Target, the bacterial crossover junction endodeoxyribonuclease RuvC: MRILGLDPGIRCTGYGLIAVHSREPTLVDYGTITPPPDATMGERLAVLYDDLAQLIDMTKPDELAIEATFYGINVKSALILGQAKGVALLCAAHHRLPAAEYAPRKVKLATTGNGRAAKEQVQYMVQRILNMDHPPQPMDASDALAVAICHHQQRRLAGVGLSAKIPGA

Starting design, a 78-residue minibinder: SERRALVKEIIDLLEIVKEWLRRIIASLQRRVRRLRAEGSGGAAKAARNAEGEIRRTRAEIAARQARQDELARWLRAN

Backbone model:
Amino acid sequence: MRILGLDPGIRCTGYGLIAVHSREPTLVDYGTITPPPDATMGERLAVLYDDLAQLIDMTKPDELAIEATFYGINVKSALILGQAKGVALLCAAHHRLPAAEYAPRKVKLATTGNGRAAKEQVQYMVQRILNMDHPPQPMDASDALAVAICHHQQRRLAGVGLSAKIPGA
Amino acid sequence: SERRALVKEIIDLLEIVKEWLRRIIASLQRRVRRLRAEGSGGAAKAARNAEGEIRRTRAEIAARQARQDELARWLRAN
């Protein structure tokens, strides 16, 4: 089974692809979708959609996981993040790909055991969990891998019935 | 073994990702051609930016190749 994690952004969207065979996830690939810096908002969203659609068609992930947060940020930032996330969710729906959303605190908790971990602590734990020789770069791709790991953890807990009984998981 | 089968699958998936990255390069090359045909100063700057993205994407393909080579060595040793 393959999980595609996303950290959506207008300037840079991180992706992380992991394979799950047992209890342990394995790194397949990670990277970014980076629209041209001089593109209009509409062009950036089109590049994100087109590149993500091709990635999904070609690698055939079984499930998608996306970071979902607009907590306490200004309206402009919330709208910008919502646009990229909305395109990613639309793309998943067009491919009939099950998609789950995770709050940043849950992603941090799943990867580090600390819902308030710094991004560098998350990055270190992603490296250790996926048995990588070096920390994943850039940070957007590291965050996307963390989202995929979080989804794996939540799926595994749901499979044994624990997720339904753990508030805030 | 299950670990060997998974590593072979990852090598195959990385080949697919490289093909996806090659398609991104092709799209960027078409964008460069269109921008160069426009000929304005703004189009020239945008074309240089797109050429930079092509170089970065080629480096990403090389990184996946290096990782496939490492995984292939692991298969021979295990």

The site on RuvC comprised strand residues, including R2, Y15 and the stretch from T26 to Y30, a helical face running from D51 to T59, and neighbouring loops. All structures and binding outcomes described here were computed, and none was tested by experiment.

Helix 1 of the starting binder supplied most of the interface. Its W20 lay among target Y15, I33, D51, Q54, L55 and M58 and hydrogen bonded to the backbone of D51. Binder L6, I10, L13, L14 and V17 lined the strands, while I16, E19 and R23 surrounded target M58. Binder E9 and R31 formed salt bridges with target R2 and D38, respectively. From helix 2, R64 and R67 hydrogen bonded to the target's strand backbone. Each design was made from, and compared with, the best one available at that point, termed the reference.

## Design 1: A59->G

A59->G likely made the binder neither tighter nor looser than the reference. Position 59 lay in binder helix 2 and had no persistent contact with the target as either alanine or glycine. Glycine generally destabilises helices, but no such cost was apparent in the predicted binding. The starting design remained the reference.

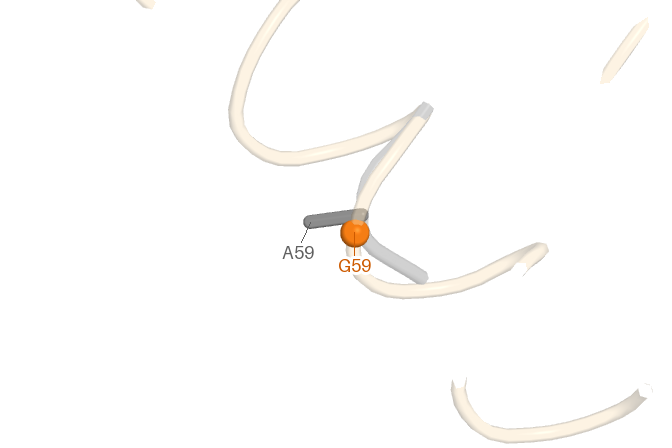
Binder mutation A59->G, with the old side chain in gray and the new residue in orange; target residues, blue in the close-ups, were too distant to be drawn here. In every panel, a dashed line is a polar contact in that particular model; the text goes by what most predictions agree on, which may be fewer bonds.

## Design 2: L14->F

The predicted affinity of the L14->F variant fell below that of the reference. In helix 1, L14 had rested against target D29, whereas the phenylalanine variant could not be placed reliably on the target. Both side chains are hydrophobic, so the larger, more rigid ring may have fitted poorly beside the strand. Leucine was retained.

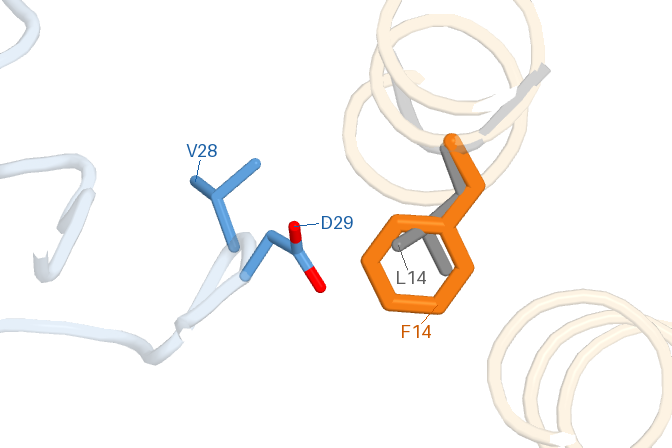
Binder mutation L14->F overlaid on the reference pose, with target V28 and D29.

## Design 3: E19->F

The binder was changed by E19->F, and the predicted consequence was impaired binding. E19, in helix 1, had contacted target M58. Although aromatic rings often pair well with methionine, no dependable binding mode emerged for this variant. The position may be better served by a side chain that touches M58 with its aliphatic portion while presenting a polar end to solvent. The mutation was discarded.

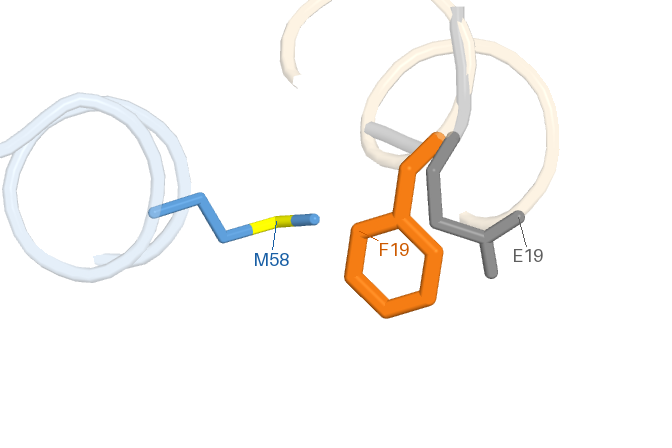
Binder mutation E19->F overlaid on the reference pose, with target M58.

## Design 4: L14->M and R67->Y

Relative to the reference, L14->M together with R67->Y weakened the modelled association. Binder L14 had contacted target D29, and R67 in helix 2 had lain against target L27 while hydrogen bonding to the backbone of L27 and V28. The placement of the double mutant was uncertain. Tyrosine cannot reproduce the hydrogen bond donors of a guanidinium group, which offered one explanation, but the effects of the two mutations could not be separated. Neither was kept.

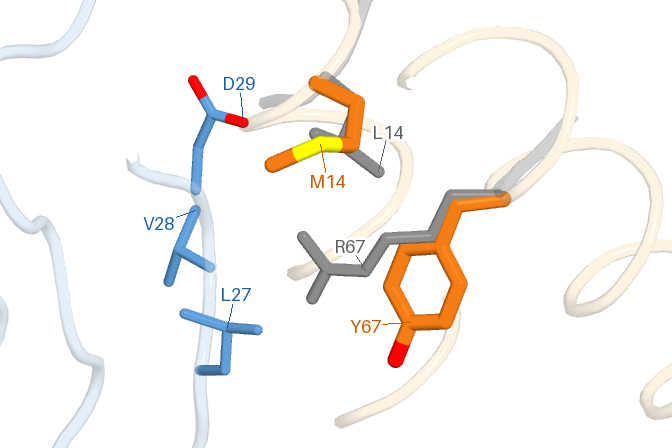
Binder mutations L14->M and R67->Y overlaid on the reference pose, with target L27, V28 and D29.

## Design 5: V17->Q

Binding under V17->Q was predicted to be impaired. V17 had sat against target D29, about one helical turn from binder W20, and the glutamine variant yielded no well-defined complex. A longer, polar side chain may have been difficult to accommodate so near the centre of the interface, where its amide would need hydrogen bond partners to offset the loss of water. Valine was retained.

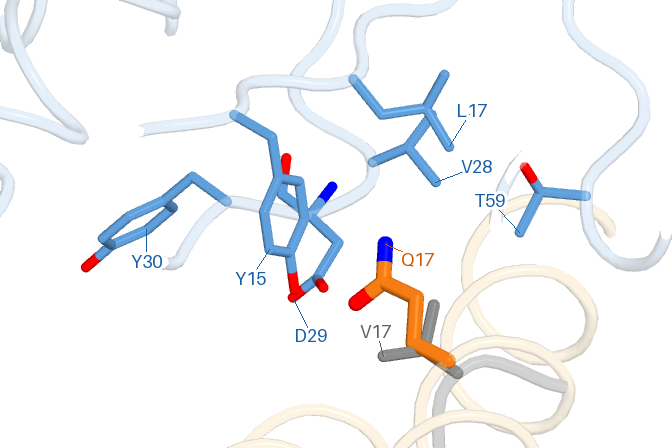
Binder mutation V17->Q overlaid on the reference pose, with target residues including Y15, V28, D29 and Y30.

## Design 6: R67->N

R67->N likely made the binder looser than the reference. The arginine had reached from helix 2 to the backbone of target L27 and V28, and with asparagine the binder had no reliable position. Asparagine can also donate hydrogen bonds but was probably too short to span this gap, and it lacks the positive charge. Replacing R67 was thus sufficient on its own to worsen the prediction, and the reference was unchanged.

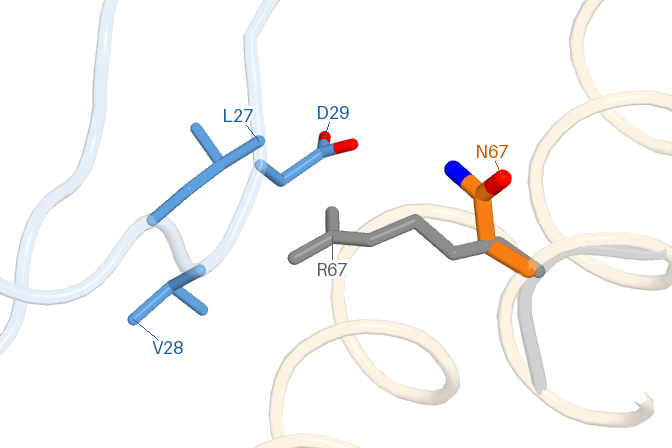
Binder mutation R67->N overlaid on the reference pose, with target L27, V28 and D29.

## Design 7: E2->I and I16->V

The predicted affinity of the variant carrying E2->I and I16->V rose far above that of the reference. Both positions lay in helix 1. Binder E2 had only grazed target H21, and I2 made no lasting contact. Binder I16 had touched target M58 and T59, whereas V16 retained only M58. Elsewhere, binder N49 lost its contact with target P37.

These contacts did not explain the gain. The smaller valine may have let the helix settle more comfortably, but this design alone could not assign credit to either mutation. The double mutant became the reference.

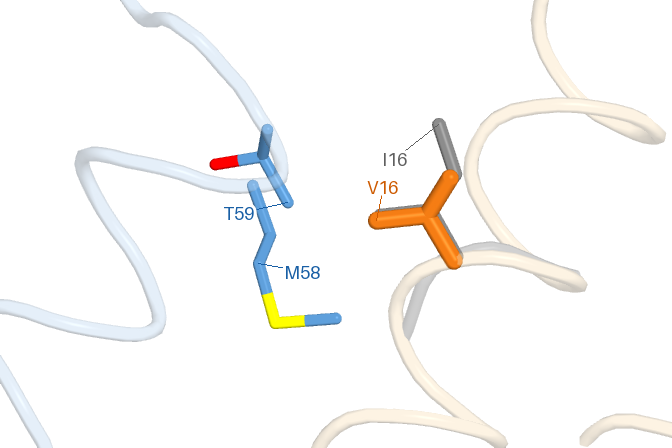
Binder mutation I16->V, with target M58 and T59.

## Design 8: R64->T

Introducing R64->T led to poorer computed binding. From helix 2, R64 had formed a salt bridge with target D29 and hydrogen bonds to target Y15 and the backbone of Y30. T64 had no sustained target contact, and the binder adopted a different pose. Threonine has neither the reach nor the charge of arginine, so the result suggested that this polar network helped to orient the binder. R64 was retained.

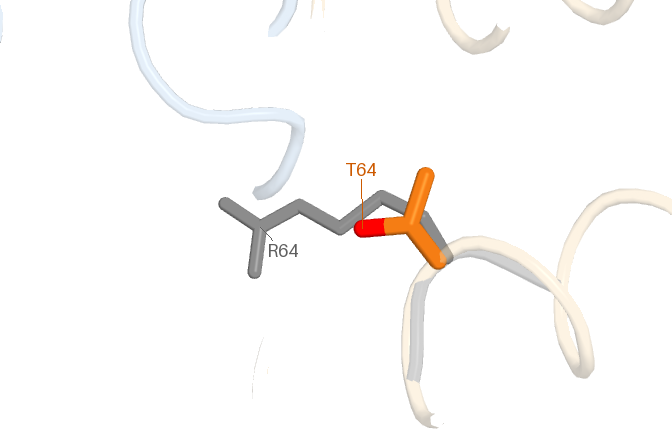
Binder mutation R64->T, with the previous binder overlaid on the new pose and no target residue near enough to be drawn.

## Design 9: I2->E

Relative to the reference, I2->E strengthened the predicted association. Where I2 had lacked a steady partner, the restored glutamate hydrogen bonded to S22 in a target loop. That bond may have contributed, although the β-branched isoleucine may simply have been ill suited to the beginning of helix 1.

This design became the reference. Because it differed from the starting sequence only by I16->V, it also isolated that mutation as the source of the large predicted gain in design 7.

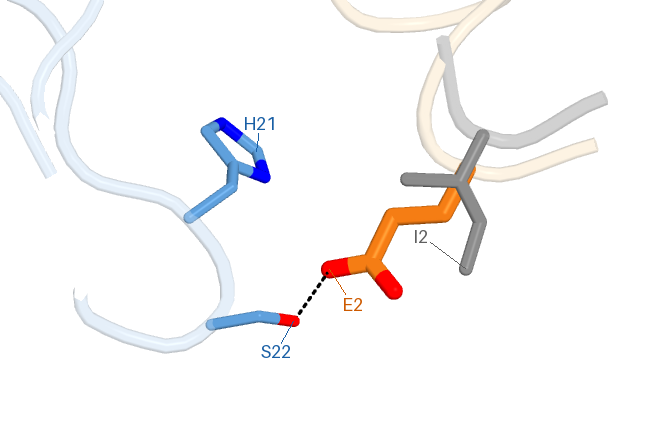
Binder mutation I2->E, with target H21 and S22.

## Design 10: I10->F

Under I10->F, modelled binding was severely impaired. I10 in helix 1 had made a hydrophobic contact with target V28, and no credible complex was obtained with phenylalanine. As at binder position 14, an aromatic ring was probably too bulky for the space between the helix and the target strand. The mutation was not carried forward.

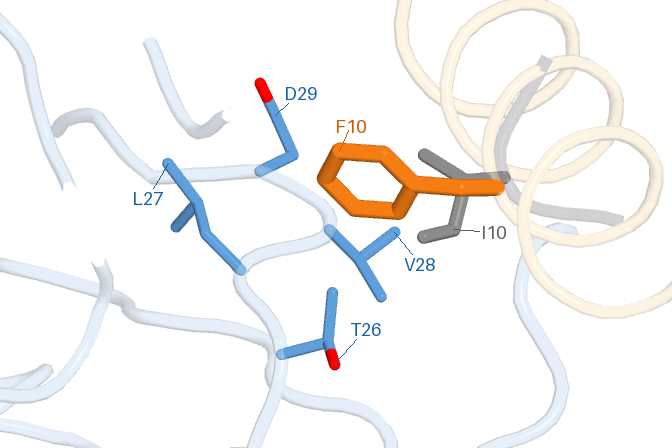
Binder mutation I10->F overlaid on the reference pose, with target T26, L27, V28 and D29.

## Design 11: E53->H

E53->H was predicted to make the binder much tighter than the reference. E53 in helix 2 had not engaged the target consistently, whereas H53 lay against T34 in a target loop. The imidazole ring offers a flat surface with polar edges, a plausible match for threonine. Removing a negative charge may also have helped at a site containing several aspartates. This design became the reference.

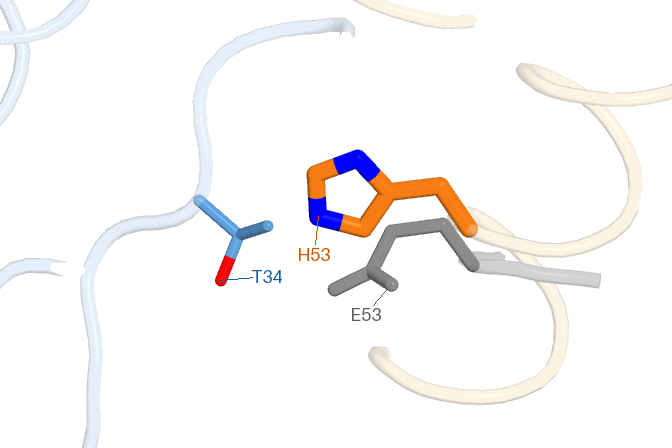
Binder mutation E53->H, with target T34.

## Design 12: I10->V

The expected affinity of the I10->V variant stayed about level with that of the reference. Valine maintained the contact that binder I10 had made with target V28. Taken with design 10, this suggested that the position accepted a slightly smaller β-branched side chain much more readily than a larger aromatic one. The reference kept I10.

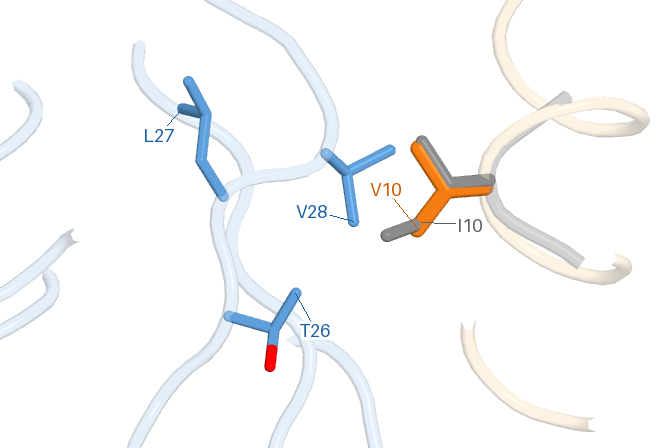
Binder mutation I10->V, with target T26, L27 and V28.

## Design 13: L6->K

The binder was changed by L6->K, with no net effect on predicted binding. L6, early in helix 1, had contacted target H21 and T26. Lysine lost H21 but stayed against T26 and hydrogen bonded to it, while binder H53 gained a hydrogen bond to target T34. The new polar interactions may have merely offset the lost packing, since hydrogen bonds that compete with water often add little. L6 remained in the reference.

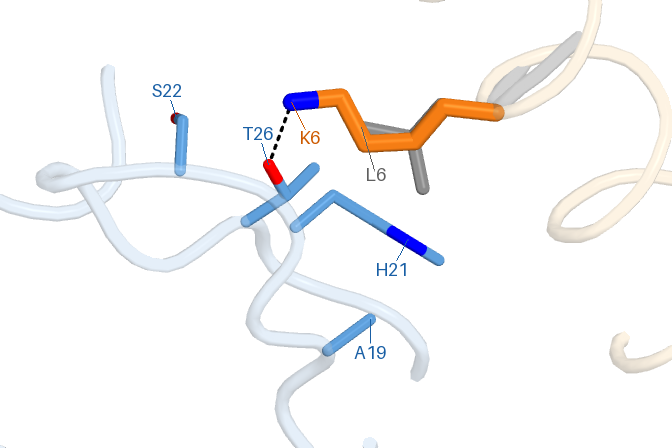
Binder mutation L6->K, with target A19, H21, S22 and T26.

## Design 14: L13->E

Compared with the reference, L13->E greatly weakened the computed association. In the reference, L13 of helix 1 contacted target R2, V28 and T59, bridging the strands and the helix. The glutamate variant could not be positioned with any certainty. Although target R2 offered an opposite charge, the cost of burying a carboxylate beside V28 probably outweighed any ion pairing. Leucine was retained.

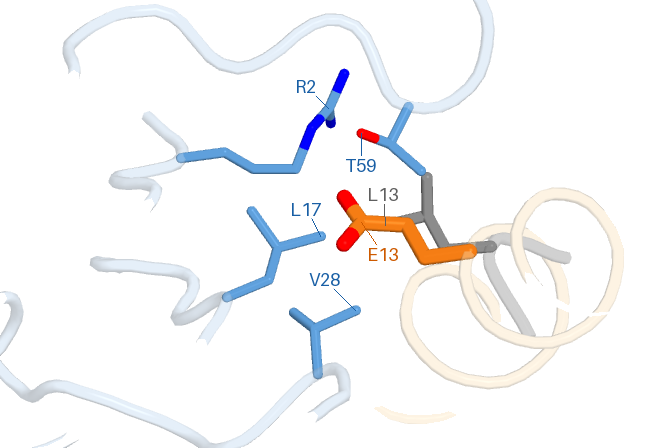
Binder mutation L13->E overlaid on the reference pose, with target R2, L17, V28 and T59.

## Design 15: E2->M

Predicted binding under E2->M was preserved. The hydrogen bond from binder E2 to target S22 disappeared, and methionine formed no stable contact in its place. The bond therefore appeared dispensable, at least with H53 present, and the gain in design 9 may have owed more to the removal of isoleucine. The reference kept E2.

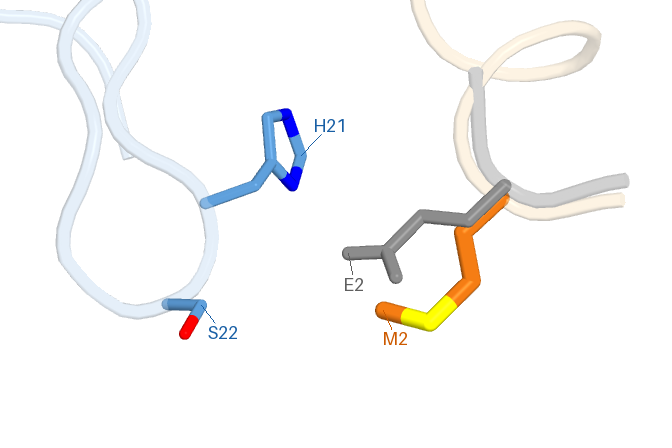
Binder mutation E2->M, with target H21 and S22.

## Final design and preferences of the site

Design 11 was the best overall. It carried I16->V and E53->H and was predicted to bind far better than the starting design, with a confidently modelled interface.

Final sequence: SERRALVKEIIDLLEVVKEWLRRIIASLQRRVRRLRAEGSGGAAKAARNAEGHIRRTRAEIAARQARQDELARWLRAN

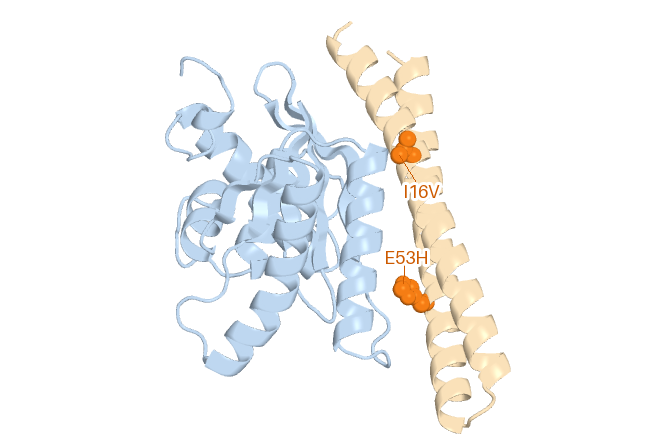
The whole final complex, with RuvC in pale blue, the binder in pale orange and the side chains introduced by I16->V and E53->H as orange spheres.

The predictions favoured a helix presenting aliphatic side chains to the target strand around V28 and D29: isoleucine or valine at binder position 10, leucine at 13 and 14, and valine at 17. Beside target M58, they preferred valine to isoleucine at binder position 16 and glutamate to phenylalanine at 19. The central contacts of binder W20 and the salt bridges of E9 and R31 persisted in the final model, although these residues were never varied.

On helix 2, the predictions favoured arginines at 64 and 67, long enough to donate hydrogen bonds to the target backbone, and histidine at 53 against target T34. The binder's N-terminal end was more permissive, accepting leucine or lysine at 6 and glutamate or methionine at 2, where isoleucine fared less well. The changes most strongly disfavoured were an aromatic ring at 10 and a negative charge at 13, followed by phenylalanine at 14 or 19, glutamine at 17, and short polar replacements for either arginine.